# A nanobody against the kinase RsbW

The target is the serine/threonine-protein kinase RsbW from Pseudonocardia, possibly a single domain of it.

Target sequence: MTAEPNTTEPWLSLVVDASPALLAVVRGGIEAWLRNLRWRPEDIAPVVSAVSEAAGNAMEHAYRTEEPGTVTVDLAVERTSAGRRVCVEVSDRGSWRPAGSEPGRGNGIALMSALMAEVRVDARPEGTTVHLCSPWLHPG

Starting nanobody, numbered sequentially rather than by an antibody scheme: DVQLQESGGGLVQAGGSLRLSCAASGSVSGFSIMGWWRQAPGKEREFVARILSSGSTDLADSVKGRFTISIDSAENTLALQMNRLKPEDTAVYYCFAFDGNIYWGQGTQVTVSS

Predicted starting complex, target first:
């Protein structure tokens, strides 16, 4: 259970077991949520793809024990005079770190950064958080 | 199966201009994001510019005011107009596109001599 954002803007928290088979649930949840907020399909797809990369990395690499953990995907809308965007945090409580393949490094960072305006990885002993924000979207 | 092909790179003196083009095997209107990245020798690939299907653009701070990104619908290309070039703009420039799948071009060399 993650803390709720302290804003009036829309937010969503998805918590799933850290299993790659559950990526479809994450993708479907994000897509449905953004569609209900009237995001256009062409603006939804980049978010789904970037988050899928981050969540997939967490599911495949964060937990290599007999007891699988969870992956949390927290989404929040931000609004300013520049328009609106969605910011996402993908978190796990795993402690893995394969050499040279940290989440959000190499091809993973390049892919997420190609789709999102902000990408930041905060890797700690108690878990990793990947922070993503879409580009500001045209006021509709 | 989309392929991207960059063109327009070359050698130019500092202060000069170049225009890069990226041709796509499919329609450029089919991409929700297109853009340009660059990689200087020994450095990581870095963001230069992107254009969303809405027409909204985003440029790296280091190139704002000097570079312009646009879609040429008549030629079915993505363009990057690069003005007031500096030696630090020297890099391989890569076209990028997204339609649900991610596509990268092979890159075109830009060299800015002082």
């Amino acid at each position: 259970m993650t803390a709720e954002p302290n804003t009036t803007e829309p937010w969503l928290s998805l918590v799933v077991d850290a299993s790659p088979a559950l990526l479809a649930v994450v993708r479907g949840g994000i897509e449905a949520w953004l569609r209900n907020l009237r995001w256009r399909p062409e603006d939804i797809a980049p978010v789904v793809s970037a988050v899928s990369e981050a969540a997939g990395n967490a599911m495949e690499h964060a937990y290599r024990t007999e007891e699988p953990g969870t992956v949390t995907v927290d989404l929040a809308v931000e609004r300013t005079s520049a328009g609106r965007r969605v910011c996402v945090e993908v978190s796990d409580r795993g402690s893995w770190r394969p050499a040279g393949s940290e989440p959000g490094r190499g091809n993973g960072i390049a892919l997420m950064s190609a789709l999102m305006a902000e990408v930041r990885v905060d890797a700690r002993p108690e878990g990793t958080t990947v922070h993503l924000c879409s580009p500001w979207l045209h006021p509709g | 199966d989309v392929q991207l092909q960059e063109s327009g790179g070359g050698l130019v003196q500092a202060g000069g201009s170049l225009r890069l083009s990226c041709a796509a095997s499919g329609s450029v209107s089919g991409f929700s994001i297109m853009g340009w990245w660059r990689q200087a020798p020994g450095k990581e690939r870095e963001f230069v510019a992107r254009i969303l299907s809405s027409g909204s653009t985003d440029l790296a701070d280091s190139v704002k005011g000097r570079f312009t990104i646009s879609i040429d619908s008549a030629e079915n290309t993505l363009a990057l107009q690069m003005n007031r070039l500096k030696p630090e703009d020297t890099a391989v420039y890569y076209c990028f596109a997204f339609d649900g799948n991610i596509y990268w071009g092979q890159g075109t060399q830009v060299t800015v001599s002082s």

Every structure and binding effect described here is predicted by computation, not measured.

## CDR2 and the aromatic residues of CDR3

Step 1. Do the binder mutations R50->I and S54->K give the target a stronger partner than the starting sequence?

Result: No, a much weaker one is predicted. Binder R50 hydrogen-bonds to the backbone of target S113 and A114, while S54 only grazes target R40. The variant has no reliable bound arrangement. Isoleucine's side chain cannot make those bonds, and lysine may repel R40, so either mutation could be responsible.

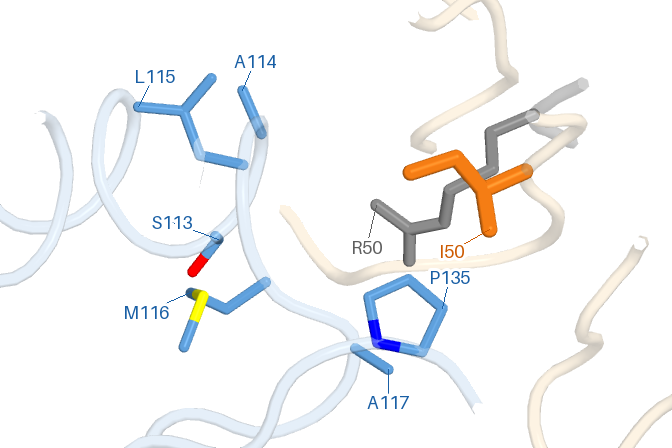
R50->I beside target S113, A114 and P135, with the old side chain gray, the new one orange and target residues blue. Each close-up shows one of several predicted models, with close polar atoms joined by dashes; the text follows the consensus of the predictions, so the two can differ.

Step 2. What effect does F98->W have on affinity?

Result: Predicted affinity decreases sharply. In CDR3, F98 lies against target A45, P46, S49 and L115, a largely nonpolar patch that suits an aromatic ring. With tryptophan the binder cannot be placed confidently, perhaps because the larger ring fits poorly among its present neighbors.

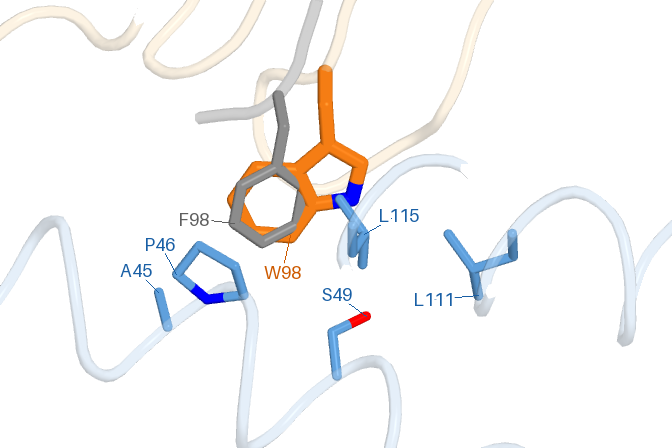
F98->W near target A45, P46, S49 and L115.

Step 3. With L52->F, is binding tightened or loosened?

Result: Greatly loosened, by the look of the prediction. L52 in CDR2 rests on target P135, and phenylalanine leaves the complex poorly defined. Both side chains are hydrophobic, so size or shape is the likelier problem.

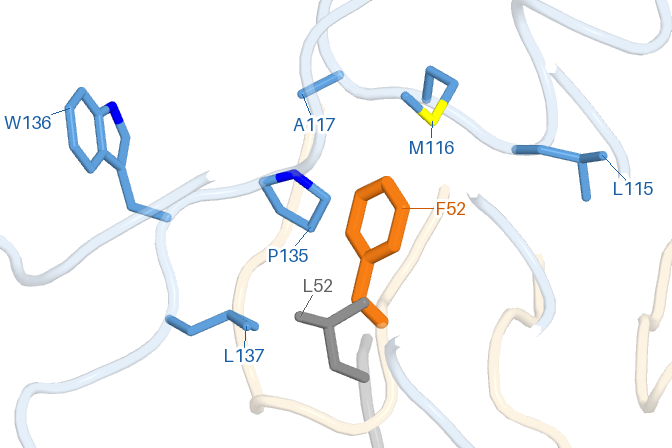
L52->F near target P135, W136 and L137.

Step 4. What happens to affinity when I33->F and F98->Y are introduced together?

Result: Predicted affinity falls steeply. I33 in CDR1 shares target P46 and L115 with F98, and the variant finds no convincing position. A bulky ring at 33 or a hydroxyl at 98 could disturb this shared patch.

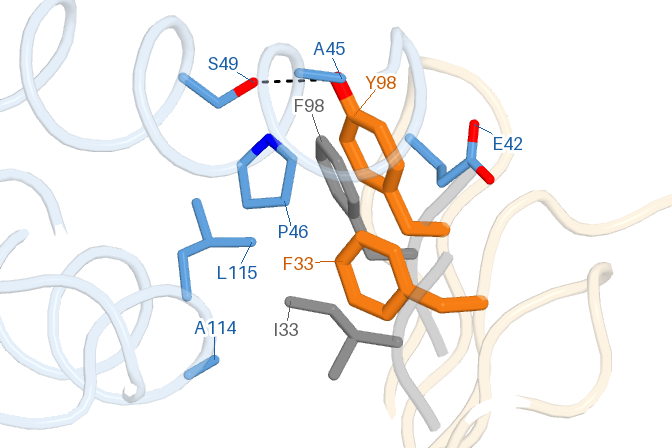
I33->F and F98->Y around target P46, S49 and L115.

Step 5. Does F96->K leave binding intact?

Result: No, it severely impairs modelled binding. F96 in CDR3 covers target A114, whose methyl group offers nothing to a charged side chain. That mismatch may be why no dependable complex emerges. The starting design remains the parent sequence.

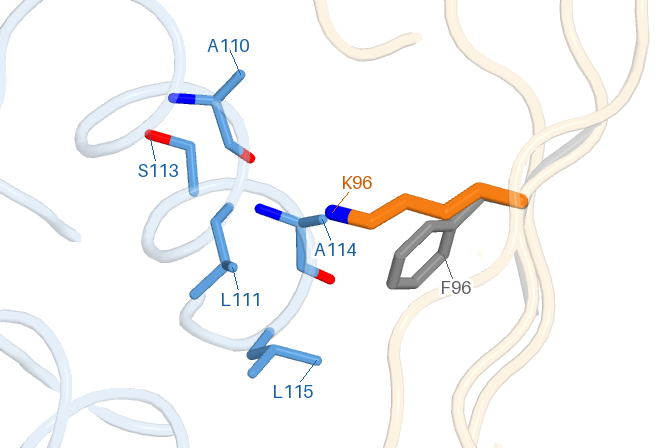
F96->K near target L111, A114 and L115, with the variant laid onto the earlier design's pose.

## Around target P46, L115 and P135

Step 6. Does I33->V give the target a stronger partner than the parent sequence?

Result: Yes, a stronger partner is predicted. Valine, one carbon smaller, still touches target P46 and L115, while binder I102 loses contact with L115. The contacts alone do not explain the gain, though relief of crowding is plausible. V33 joins the parent sequence.

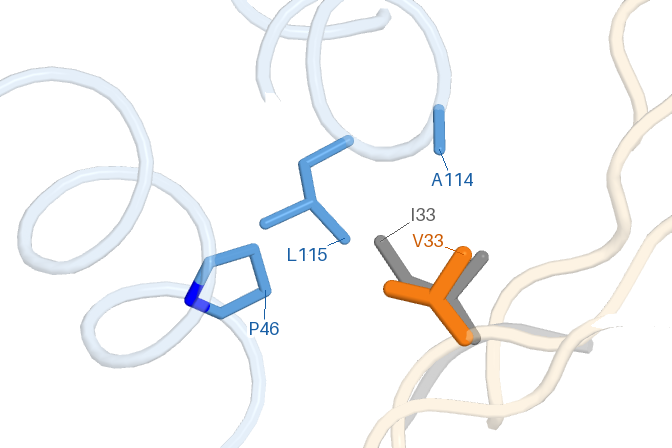
I33->V beside target P46, A114 and L115.

Step 7. How does F98->W affect affinity with V33 in place?

Result: Computed affinity decreases sharply. F98 again sits on target A45, P46, S49 and L115, and its replacement again leaves the binding mode uncertain. Trimming position 33 is apparently not enough to accommodate tryptophan.

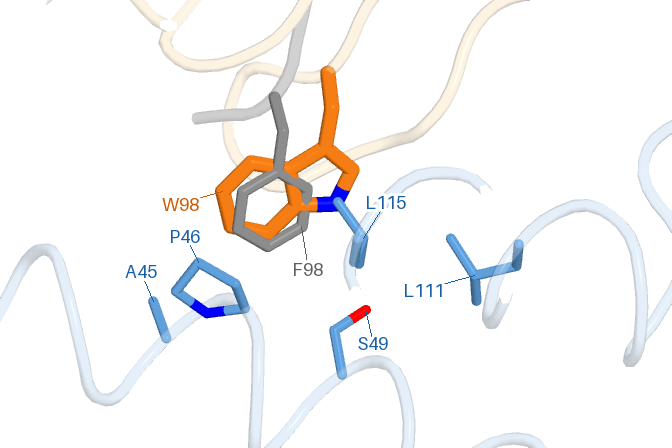
F98->W alongside target A45, P46, S49 and L115.

Step 8. With V33->I and L52->D, is binding tightened or loosened?

Result: Much loosened in the model, with no credible bound arrangement. Isoleucine at 33 is compatible with the starting complex, so suspicion falls mainly on aspartate, which puts a charge where leucine meets the nonpolar ring of target P135.

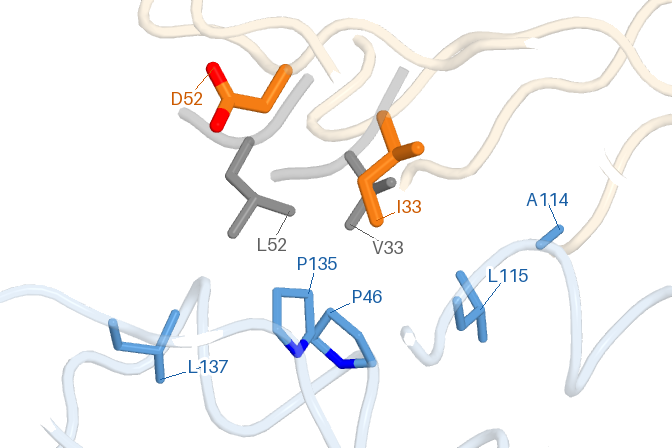
V33->I and L52->D near target P46, L115 and P135.

Step 9. What happens to affinity when V28->I and V33->I are introduced?

Result: Predicted affinity falls. Position 28 in CDR1 makes no lasting target contact with either residue, and I33 touches target P46 and L115 as valine does. The decline agrees with the preference for valine in step 6, although V28->I may contribute.

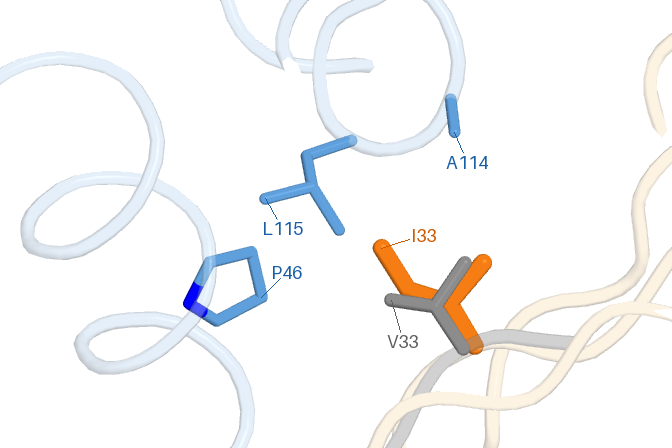
V33->I beside target P46, A114 and L115.

Step 10. Does D58->Y leave binding intact?

Result: No, it badly impairs predicted binding. D58 in CDR2 only brushes target A117 and P135, yet with tyrosine the binder has no well-defined position. Such light contacts do not explain so large a loss.

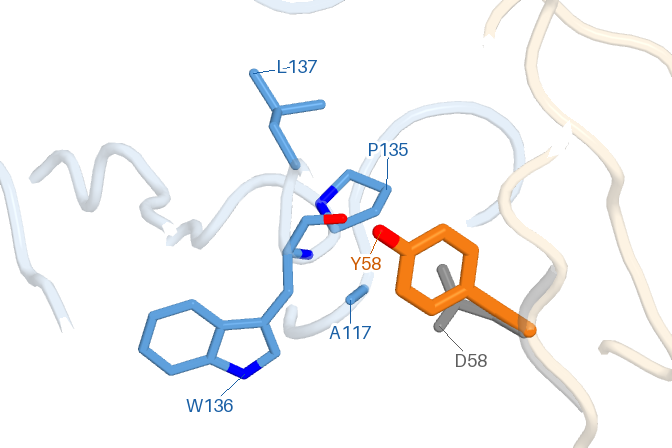
D58->Y near target A117 and P135, with the variant laid onto the earlier design's pose.

## CDR1 and CDR3 on the target's helices

Step 11. Do S32->N and I102->L give the target a stronger partner than the parent sequence?

Result: Yes, a stronger one in the prediction. In CDR1, S32 simply touches target E42, whereas N32 hydrogen-bonds to its backbone, a natural role for an amide. In CDR3, I102 contacts target L111, and the differently branched leucine also reaches A114. Either could help, and both enter the parent sequence.

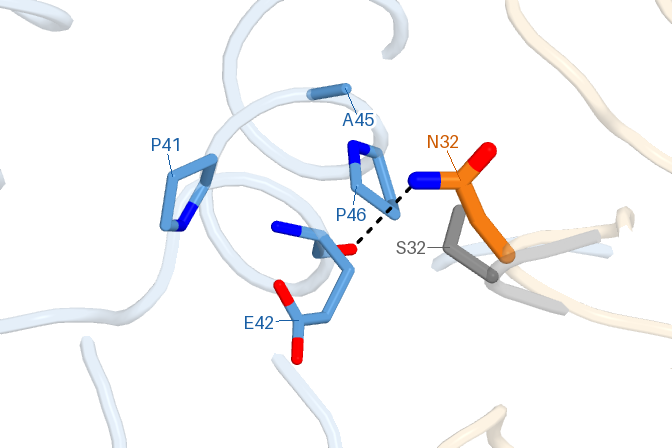
S32->N near target P41, E42, A45 and P46.

Step 12. What effect do N32->R and F98->W have on affinity?

Result: Modelled affinity decreases sharply, and the complex cannot be predicted with confidence. Arginine replaces the amide bonded to the backbone of target E42, and tryptophan replaces the ring on the P46 patch. Since F98->W alone is damaging in steps 2 and 7, this says little about arginine.

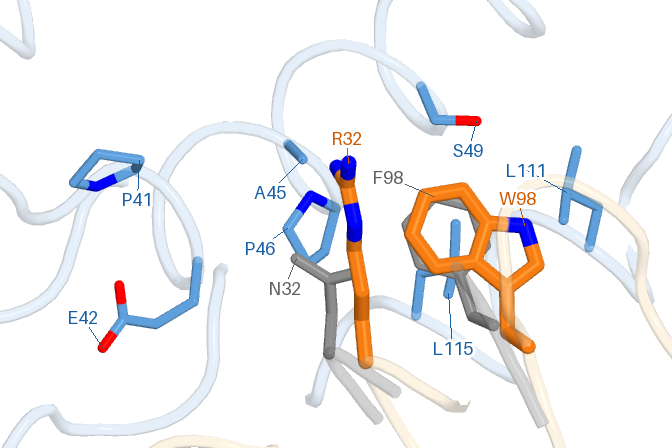
N32->R and F98->W near target E42, P46, S49 and L115.

Step 13. With F96->I and F98->W, is binding tightened or loosened?

Result: Tightened, going by the prediction. W98 keeps phenylalanine's contacts with target A45, P46, S49 and L115, while I96 only skims A114, which F96 covers. In CDR2, binder R50 gains contact with target P135, and S56 meets target H138 and hydrogen-bonds to its backbone.

Every earlier W98 variant retains F96, so the smaller isoleucine may make room for tryptophan or let the binder settle differently. F96->I is not tested alone, so the gain belongs to the pair. Both mutations pass into the parent sequence.

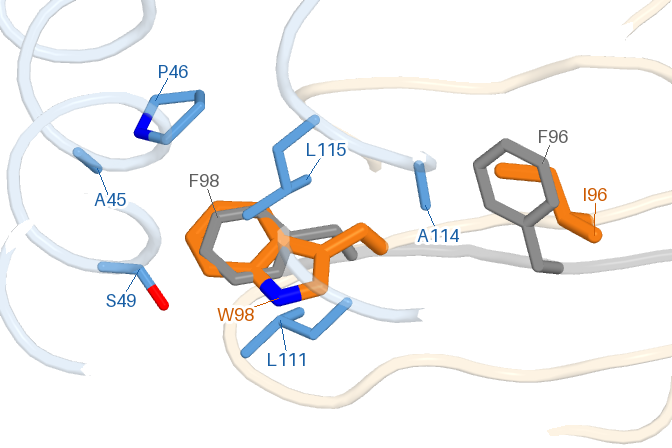
F96->I and F98->W near target P46, S49, A114 and L115.

## CDR2 and CDR3, from the helices to target H138

Step 14. What happens to affinity when D58->V and W98->F are introduced?

Result: Computed affinity falls steeply, with no trustworthy bound model. D58 has only marginal contact with target A117, while W98 spans the P46 patch. A smaller ring next to I96 might leave a gap, but this is also another loss involving D58, and the two effects cannot be separated.

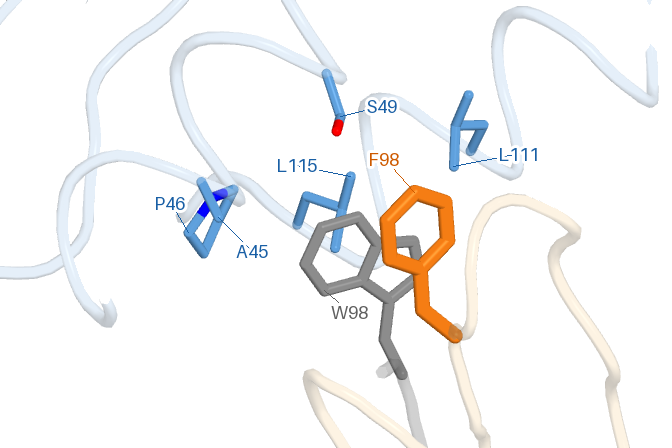
W98->F near target A45, P46, S49 and L115.

Step 15. Do R50->K and L102->K leave binding intact?

Result: No, they severely impair predicted binding, and the binder's placement becomes unreliable. Lysine keeps the charge of R50 but lacks the broad guanidinium group suited to bonding with the backbone of target S113 and A114. At 102, it brings a charge to nonpolar target L111 and A114. Either could account for the loss.

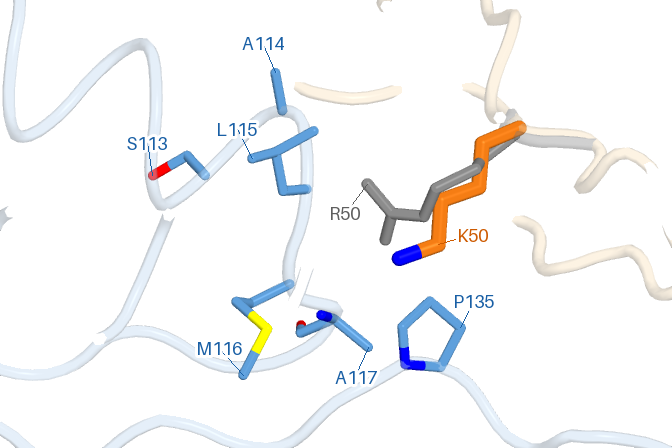
R50->K near target S113, A114 and P135, with the variant laid onto the earlier design's pose.

Step 16. Do W98->F and L102->I give the target a stronger partner than the parent sequence?

Result: No, a far weaker one is predicted, without a settled binding mode. The mutations alter the residues covering target L115 and L111. F98 and I102 work together in earlier designs containing F96, so with I96 they may leave this hydrophobic surface underfilled.

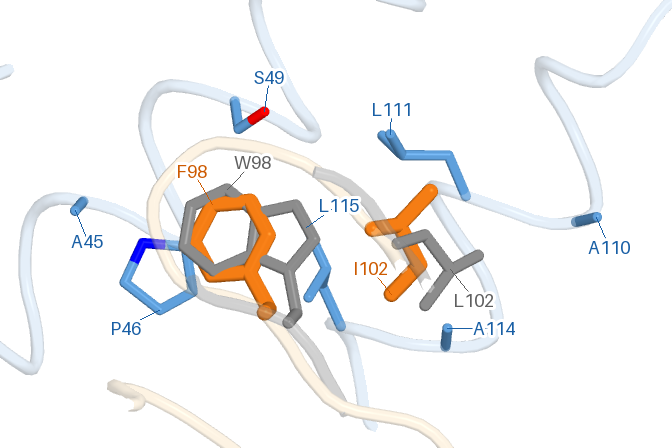
W98->F and L102->I near target P46, L111, A114 and L115.

Step 17. How do S56->G and W98->F affect affinity?

Result: Predicted affinity decreases. Glycine has no side chain, and the hydrogen bond and packing between S56 and target H138 disappear. F98 touches the same target residues as W98. Binder R50 trades its contact with target P135 for a hydrogen bond to the backbone of target M116. The lost H138 contact is a plausible cause, though the smaller ring may matter too.

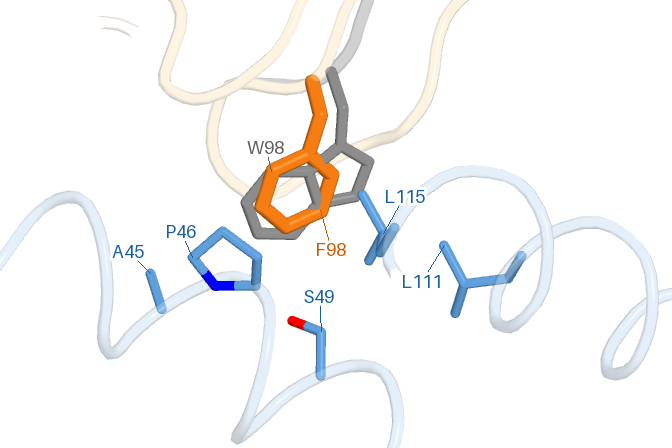
W98->F beside target A45, P46, S49 and L115.

## What this target wants from a binder

The best design comes from step 13 and carries S32->N, I33->V, F96->I, F98->W and I102->L. It is predicted to bind far better than the start, with a confidently modelled interface.

Final sequence: DVQLQESGGGLVQAGGSLRLSCAASGSVSGFNVMGWWRQAPGKEREFVARILSSGSTDLADSVKGRFTISIDSAENTLALQMNRLKPEDTAVYYCIAWDGNLYWGQGTQVTVSS

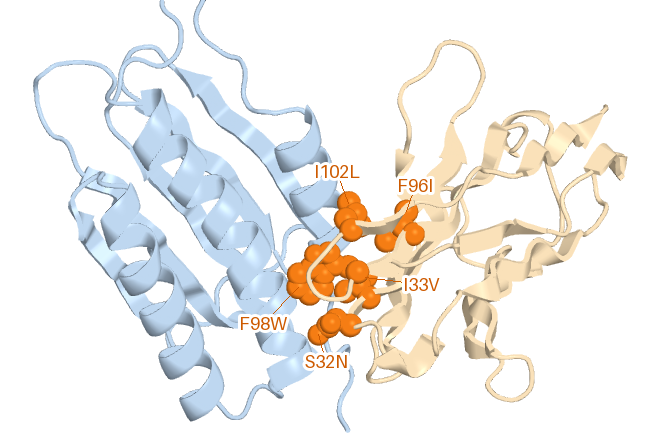
The whole final complex, with the target pale blue, the binder pale orange and side chains that differ from the start as orange spheres.

The predictions favor closely fitted hydrophobic side chains on the target's helices. In the binder, that means a small valine at 33 against target P46 and L115, tryptophan at 98 paired with isoleucine at 96 for the patch around target P46 and S49, and leucine at 102 on target L111 and A114. Framework W37, never varied, rests on target S113.

Around this core, they favor hydrogen bonds to the target's backbone: binder N32 to E42, R50 to S113 and A114, and S56 to H138, which the backbone of binder T57 also engages. Binder L52 and R50 cover target P135. Much of this evidence comes from paired mutations, so individual contributions remain uncertain.

The predictions disfavor charges at binder positions 52, 96 and 102, aromatic bulk at 33 and 52, W98 alongside F96, and replacing R50 or the lightly touching D58. Above all, they favor choosing positions 96 and 98 together.